Side-chain swaps in an antibody Fv against a META domain-containing protein

This site on the META domain-containing protein from Corallincola posed a mixed chemical problem: a binder had to cover hydrophobic strand residues while accommodating the charged side chains and exposed backbone around them. All structures and binding outcomes here were computational estimates, and none was measured.

Target sequence: MKENKMQRHGKKRAWCVLAFITLWPLIGCAPSDQLTPRYSLVGEWIVTSMEGTDLVTNTPITFRFAPDETIAGTGGCNQFSGAYFVENDALRFGQFMVTAMNCKKAQNAQEKHFFANMGLVNQFELAGDTLLLISGDSDIVITAKAMN

Starting Fv: VH: EVQLQESGPSLVKPSQTLSLTCSVTGDSITRFIWSWIRKFPGNKLEYMGYIETNGDTDYHPSLKSRISITRDTSKNQYYLQLNSVTTEDTATYYCARLVPYYWGQGTSVTVSS VL: DIVLTQSPATLSVTPGDSVSLSCRASQSIQAALHWYQQKSHESPRLLIKYGTIKASGIPSRFSGSGSGTDFTLSINSVETEDFGMYFCQQTKSDPFTFGGGTKLEIK

Co-folded model of the target and the binder:
């Protein structure tokens, strides 16, 4: 008879918690992320300038920030992909996976500068359709425009 | 460190063209987006327009018929030209970087006969 | 054009008071709102970017909150150097626009 009292005590606590937890699934799906700078980052971008070199004509550098926190695009010769991490306006990239194509000298040089600059990125700024990728020294290393 | 300095006349007669220069030091003007902003008597700010890294411009719709923003990359300067001014164009004019974290000192312009 | 309405137009306080300044957008601008301080005879100074992010070198007594259409700049324990004009600016859509300003003055 004594074991039945302990079983009733444990069951009472578990049932109350279970019943009230299921009433709030909608609140956990609030779209608050749509009102942050990170949400405006999601989309496709084309580079219009970068530190250390001029852009080569007919060799666009493009990338896409996906909602699943992946980035993919081209440095003008190779395709690349990786992770990105955002907190407020802080931005950093994980290690990129890059295809192993060899292009002309100018395209290879542009792509080397692009990946070097992406490795320096610490922060971003957005205004209208303009994205600024910024180094830890507060230098703008890449400027991009939203692709529509 | 980026610094901006406005220069030009402090007095312009009605119907004339207002011409201002922004001198930029600390980086190349081809690497950023640069804007003109004015502050009217009574503390109202107006974003007039900007010039992009590729030289393309975007102007406030109310000014589009009489504004021109240009640059000279060899001098690291960019310019405001506002045609057919009236007394309503009396303001302090600022040059600034897009998302204006860097502002010039401002230059006061009076439009009067 | 996106209209930004700042209120109150004037806020009279004693040093040490805590205050809140309001900026309301005519449509959602998400987080694309910035706050500036302008003292007499000075250029504007960026305080808060993207609604909530304090700019480099800005004292801890300044903070920003809000998103979408309703934004607030808070100053905890106002200091004598804080008196002046405060402007909000949106950069969500061209043309970029400013609010009408709030004057923070000594009571």
């Amino acid at each position: 008879m004594k074991e039945n009292k302990m079983q009733r005590h444990g069951k009472k606590r578990a049932w109350c918690v279970l019943a009230f937890i299921t009433l709030w699934p909608l609140i956990g799906c609030a779209p608050s992320d749509q009102l942050t700078p990170r949400y405006s980052l999601v989309g496709e971008w084309i580079v219009t300038s970068m530190e250390g070199t001029d852009l080569v004509t007919n060799t666009p550098i493009t990338f896409r920030f996906a909602p699943d926190e992946t980035i993919a695009g081209t440095g003008g010769c190779n395709q690349f992909s990786g992770a990105y991490f955002v907190e407020n306006d802080a931005l950093r990239f994980g290690q990129f996976m890059v295809t192993a194509m060899n292009c002309k000298k100018a395209q290879n040089a542009q792509e080397k500068h692009f990946f070097a600059n992406m490795g320096l990125v610490n922060q971003f700024e957005l205004a209208g359709d303009t994205l600024l990728l910024i180094s830890g020294d507060s230098d703008i290393v890449i400027t991009a425009k939203a692709m529509n | 460190e980026v610094q901006l300095q406005e220069s030009g006349p402090s007095l312009v007669k009605p119907s004339q063209t207002l011409s201002l220069t922004c001198s930029v030091t600390g980086d190349s003007i081809t690497r950023f987006i640069w804007s003109w902003i004015r502050k009217f008597p009574g503390n109202k700010l107006e974003y007039m327009g900007y010039i992009e890294t590729n030289g393309d411009t975007d102007y406030h719709p109310s000014l589009k018929s009489r504004i021109s923003i240009t640059r000279d990359t060899s001098k690291n300067q960019y310019y405001l030209q506002l045609n057919s001014v009236t007394t309503e164009d009396t303001a302090t004019y600022y040059c600034a970087r897009l998302v204006p974290y860097y502002w010039g000192q401002g230059t006061s312009v009076t439009v009067s006969s | 054009d996106i209209v930004l309405t700042q209120s109150p137009a004037t806020l009279s306080v004693t040093p040490g008071d805590s205050v809140s300044l309001s900026c309301r957008a005519s449509q959602s601008i998400q987080a694309a709102l910035h706050w500036y301080q302008q003292k007499s005879h000075e250029s504007p100074r960026l305080l808060i970017k993207y609604g909530t992010i304090k700019a480099s070198g800005i004292p801890s007594r300044f903070s920003g909150s809000g998103s979408g259409t309703d934004f607030t700049l808070s100053i905890n324990s106002v200091e004598t150097e804080d008196f002046g004009m405060y402007f909000c600016q949106q950069t969500k859509s061209d043309p970029f626009t400013f609010g009408g300003g709030t004057k923070l003055e000594i009571k």

Binder residues are marked HC (heavy chain) or LC (light chain) and numbered sequentially along each chain; unmarked residues belong to the target. Each mutant was made from, and compared with, the incumbent, the best design at that point.

1. LC A32R, in CDR-L1, was predicted to strengthen binding greatly. Alanine had made no lasting contact, whereas arginine lay against L126 and hydrogen-bonded to the G128 backbone. The longer side chain probably bridged a gap that a methyl group could not. This mutant became the incumbent.

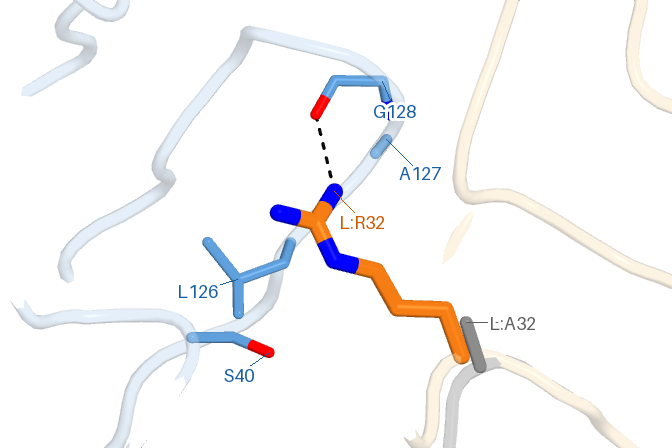
LC A32R near S40, L126, A127 and G128, with the old side chain gray, the new one orange and target residues blue. The close-ups each come from a single predicted structure, whose polar contacts are dashed; some don't hold up in repeat predictions, and the text doesn't count them.

2. With HC D27L, HC T53K, LC Y50F and LC F96H, the modelled interface deteriorated sharply. No reliable pose emerged. Previously, HC D27 had sat near the like-charged D139, HC T53 against I140, and LC F96 against A127 and G128. LC Y50 had hydrogen-bonded to E125 and the L126 backbone, so losing its hydroxyl was one plausible cost.

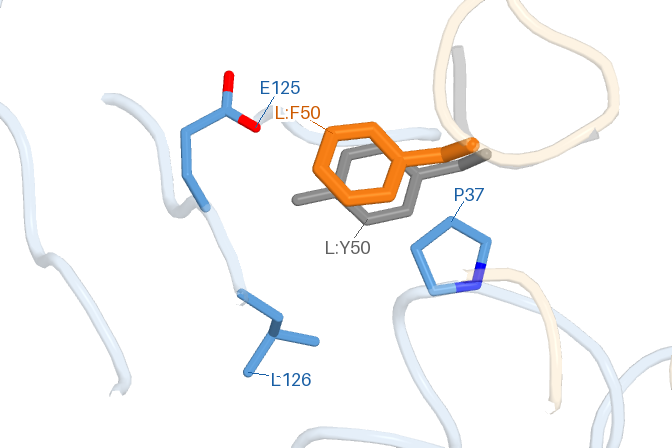
LC Y50F, laid onto the earlier design's pose, with P37, E125 and L126.

3. HC F32Q, in CDR-H1, improved the modelled interface and was carried forward. Ring contacts with I134 and I140 gave way to a hydrogen bond with the S138 backbone, and HC N54 gained contact with S49. An amide apparently suited this loop edge better than an aromatic ring.

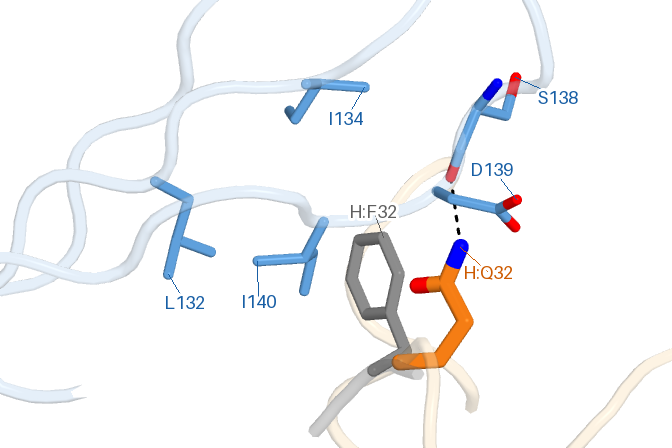
HC F32Q with L132, I134, S138, D139 and I140.

4. LC T91K, in CDR-L3, left predicted binding about the same. Lysine kept the backbone-to-backbone hydrogen bond with G128 and added a salt bridge to E125, whose value may have been offset by the cost of desolvating the charges. The incumbent stayed.

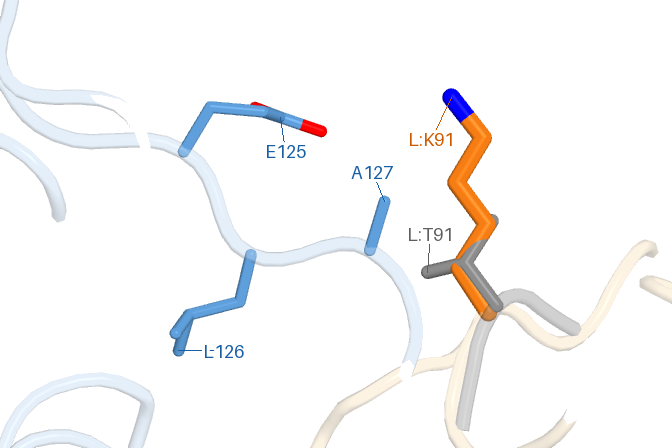
LC T91K with E125, L126 and A127.

5. HC R31M, HC Q32F and HC I33F in CDR-H1, plus LC I53S in CDR-L2, were predicted to weaken binding greatly. Methionine lost the salt bridges to E51 and D139, HC F32 traded the S138 bond for its former packing, and HC F33 covered L132 and I140 as isoleucine had. Serine lost D89 and only grazed P37 and N88. The pose also shifted, further obscuring individual effects, and the mutant was dropped.

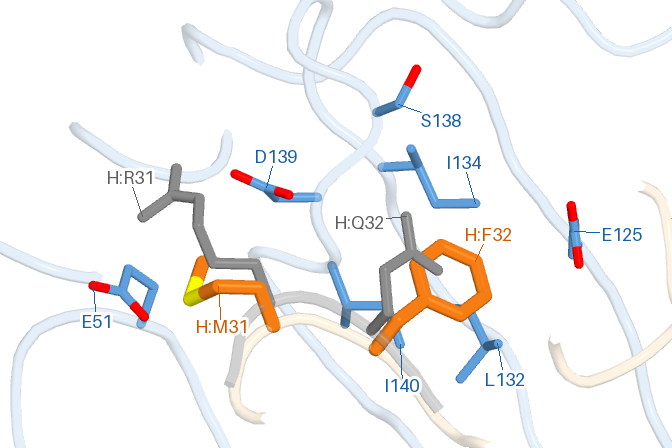
HC R31M and HC Q32F with target residues including E51, I134, S138, D139 and I140.

6. HC E52Q, LC Q30M, LC K49N and LC I53H made the modelled interface deteriorate severely. Salt bridges vanished from HC E52 to K145 and from LC K49 to D89 and E125, although asparagine still hydrogen-bonded to both acids. Methionine exchanged the S40 hydrogen bond for contact with Y39, and histidine bonded to N88 but left D89. Lost charge pairing seemed a likely contributor, and no swap was kept.

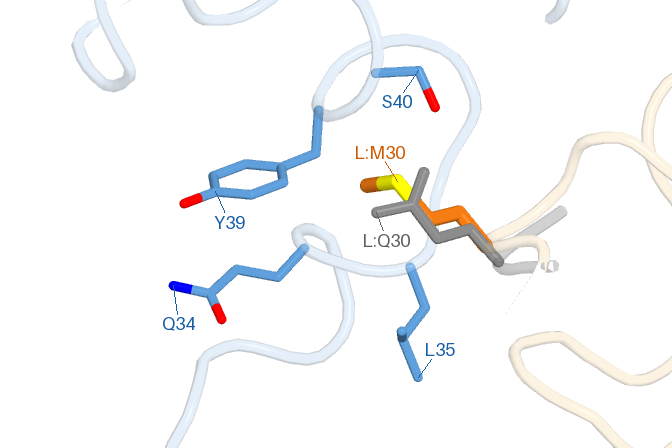
LC Q30M with Q34, L35, Y39 and S40.

7. LC K49H, a framework swap, was predicted to weaken binding. A hydrogen bond to E125 replaced the salt bridges to D89 and E125. Shorter and mostly neutral, histidine probably complemented this acidic pair less well, so lysine stayed.

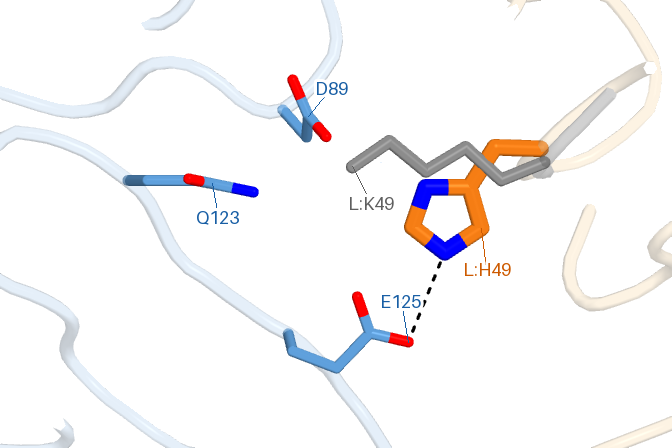
LC K49H with D89, Q123 and E125.

8. After HC R31K, LC Q30G, LC R32Q and LC T91K, predicted binding was essentially unchanged. HC K31 kept the salt bridge to E51 but not to D139, glycine lost S40, and LC K91 retained the backbone bond to G128. LC Q32 gave up its own G128 bond but still reached L126, suggesting that arginine was not indispensable there. The incumbent held.

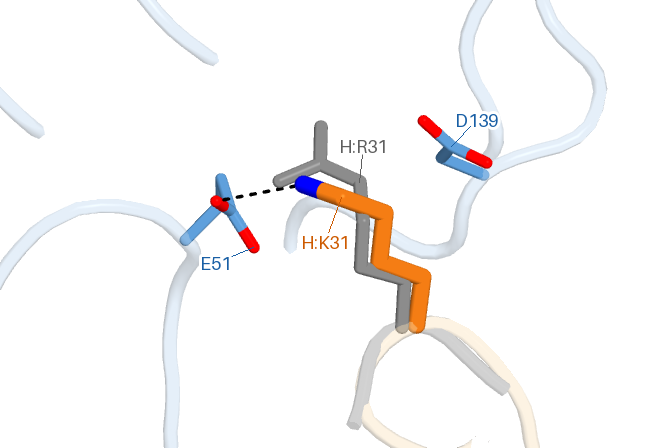
HC R31K with E51 and D139.

9. HC R31K, HC I33F, LC A31S and LC T91K were together predicted to strengthen binding. Phenylalanine extended the contact with L132 and I140 to T130 and T143. Serine, in CDR-L1, stayed against T36 and P37 and added hydrogen bonds to the L35 backbone. The lysines behaved as in mutant 8, so broader packing and the new bonds were plausible causes, though neither was isolated. All four swaps entered the incumbent.

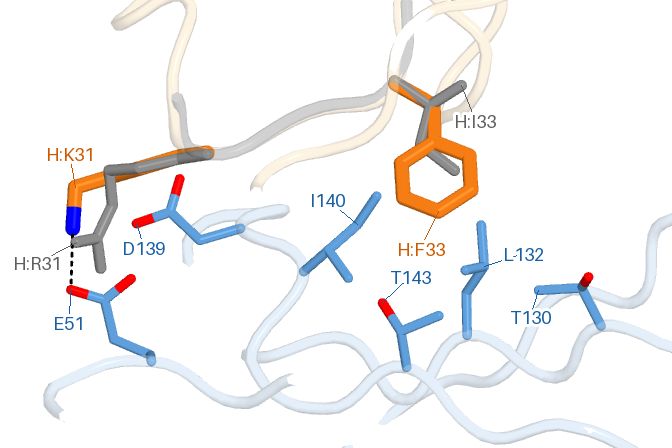
HC R31K and HC I33F with E51, T130, L132, D139, I140 and T143.

10. LC K92Y, in CDR-L3, made little difference to the modelled interface. Both residues only brushed G128, apparently leaving the ring little to cover, and LC S31 lost contact with P37. The swap was not adopted.

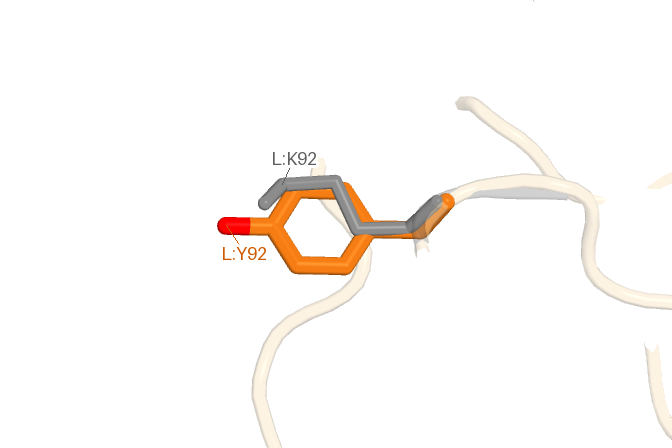
LC K92Y, with no target residue close enough to be drawn.

11. With LC Q30D, in CDR-L1, predicted binding held level. Aspartate remained against L35 but lost the S40 hydrogen bond, which therefore seemed to contribute little. Glutamine was retained.

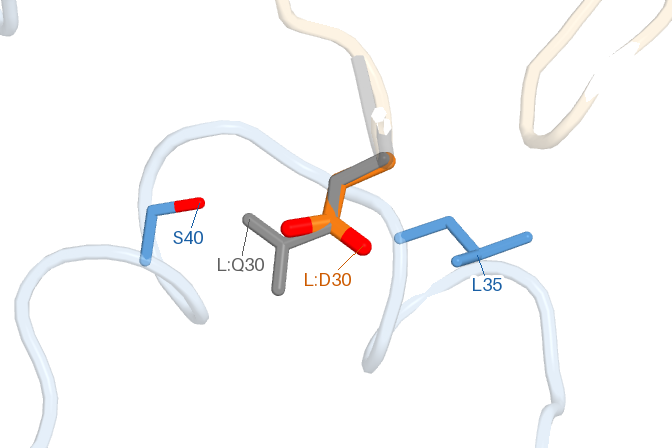
LC Q30D with L35 and S40.

12. HC K31Y, HC T53L, HC V99N and LC K49H were predicted to weaken binding drastically. The mutant could not be placed reliably and was discarded. It lacked the lysines that had paired with E51 and D89, and altered the residues that had met I140 (HC T53) and E125 and I134 (HC V99). Only LC K49H had been unfavorable in isolation; the other swaps were untested alone.

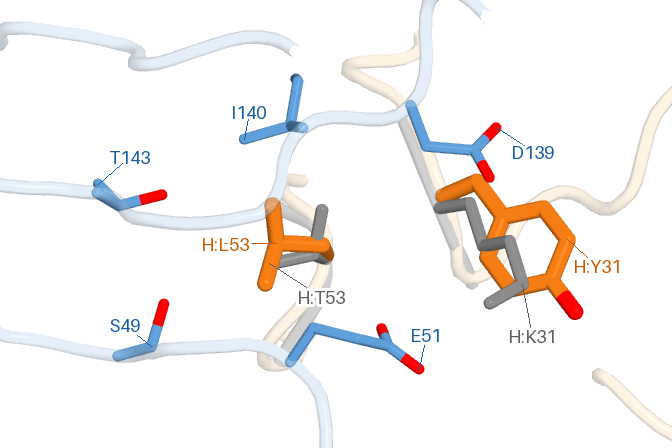
HC K31Y and HC T53L, laid onto the earlier design's pose, with S49, E51, D139, I140 and T143.

13. With HC F33Y, HC P100G, LC A55E and LC K91L, the modelled interface deteriorated. Tyrosine hydrogen-bonded to T143 but lost T130, glycine gave up a faint S138 contact, glutamate found no partner, and leucine added contact with A127. Elsewhere, packing grew at I140 and E125, while links to S49, S40 and P37 were lost. Glycine may have loosened CDR-H3, but the contacts singled out no cause. The incumbent remained.

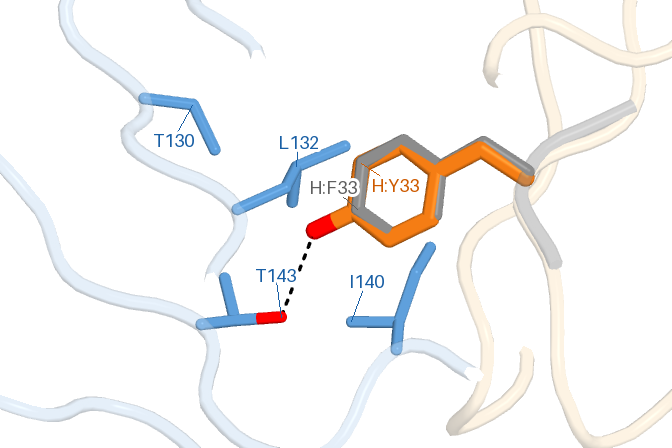
HC F33Y, with the old binder laid onto the new pose, beside T130, L132, I140 and T143.

14. HC L98V, in CDR-H3, had no appreciable effect on predicted binding. Leucine had only skimmed L132 and valine made no lasting contact, so there was probably little to lose. Leucine stayed.

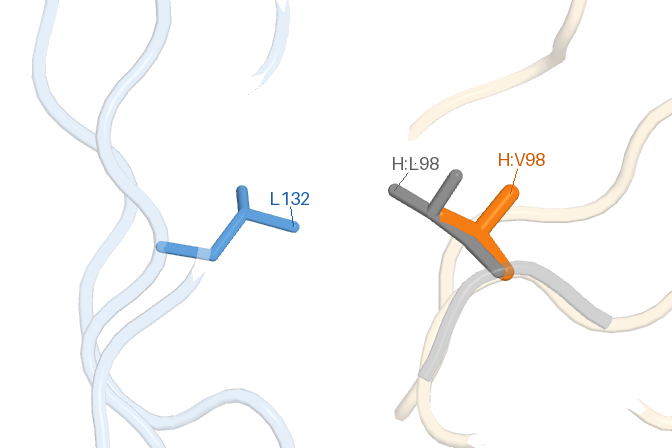
HC L98V with L132.

15. LC F96Q, in CDR-L3, left the modelled interface about as good as before. Packing against A127 and G128 dwindled to a graze of A127. New contacts may have compensated: HC K31 against E51, HC Q32 against I140 and LC K91 against A127. The swap was not kept.

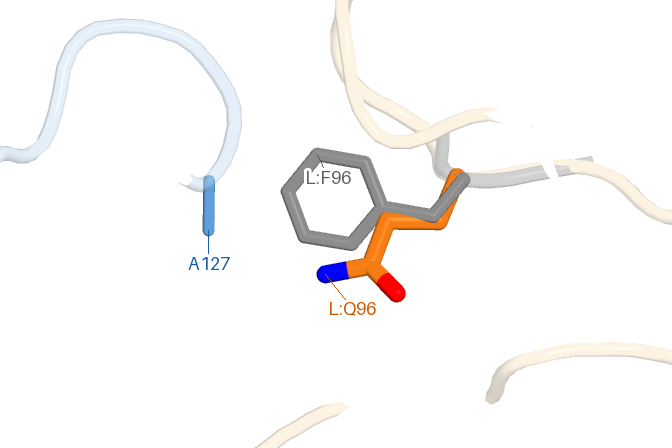
LC F96Q, with the old binder laid onto the new pose, beside A127.

The best design was mutant 9, carrying HC R31K, HC F32Q, HC I33F, LC A31S, LC A32R and LC T91K. Its interface was modelled with confidence, and it was predicted to bind far more strongly than the starting Fv.

Final Fv: VH: EVQLQESGPSLVKPSQTLSLTCSVTGDSITKQFWSWIRKFPGNKLEYMGYIETNGDTDYHPSLKSRISITRDTSKNQYYLQLNSVTTEDTATYYCARLVPYYWGQGTSVTVSS VL: DIVLTQSPATLSVTPGDSVSLSCRASQSIQSRLHWYQQKSHESPRLLIKYGTIKASGIPSRFSGSGSGTDFTLSINSVETEDFGMYFCQQKKSDPFTFGGGTKLEIK

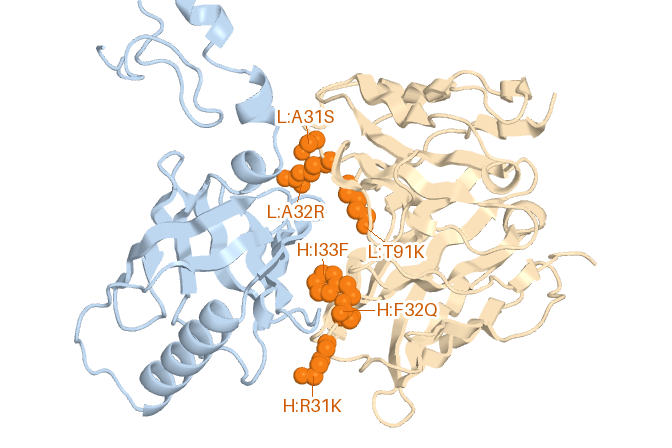
The final complex, with the target pale blue, the binder pale orange and side chains that differ from the start as orange spheres.

For this target, the predictions most clearly favored a long polar side chain at LC 32 reaching L126, an amide at HC 32 bonding to the S138 backbone, and lysine at LC 49 beside D89 and E125. Combined swaps gave less direct support for a positive charge at HC 31 facing E51, an acid at HC 52 facing K145, phenylalanine at HC 33 over L132 and I140, serine at LC 31 by the L35 backbone, and tyrosine at LC 50 bonding to E125 and L126. LC 30, LC 91, LC 92, LC 96 and HC 98 each tolerated a single swap without gain. The predictions argued against neutralizing the charge-paired positions, and offered no reward for adding bulk at LC 92, which scarcely reached the target.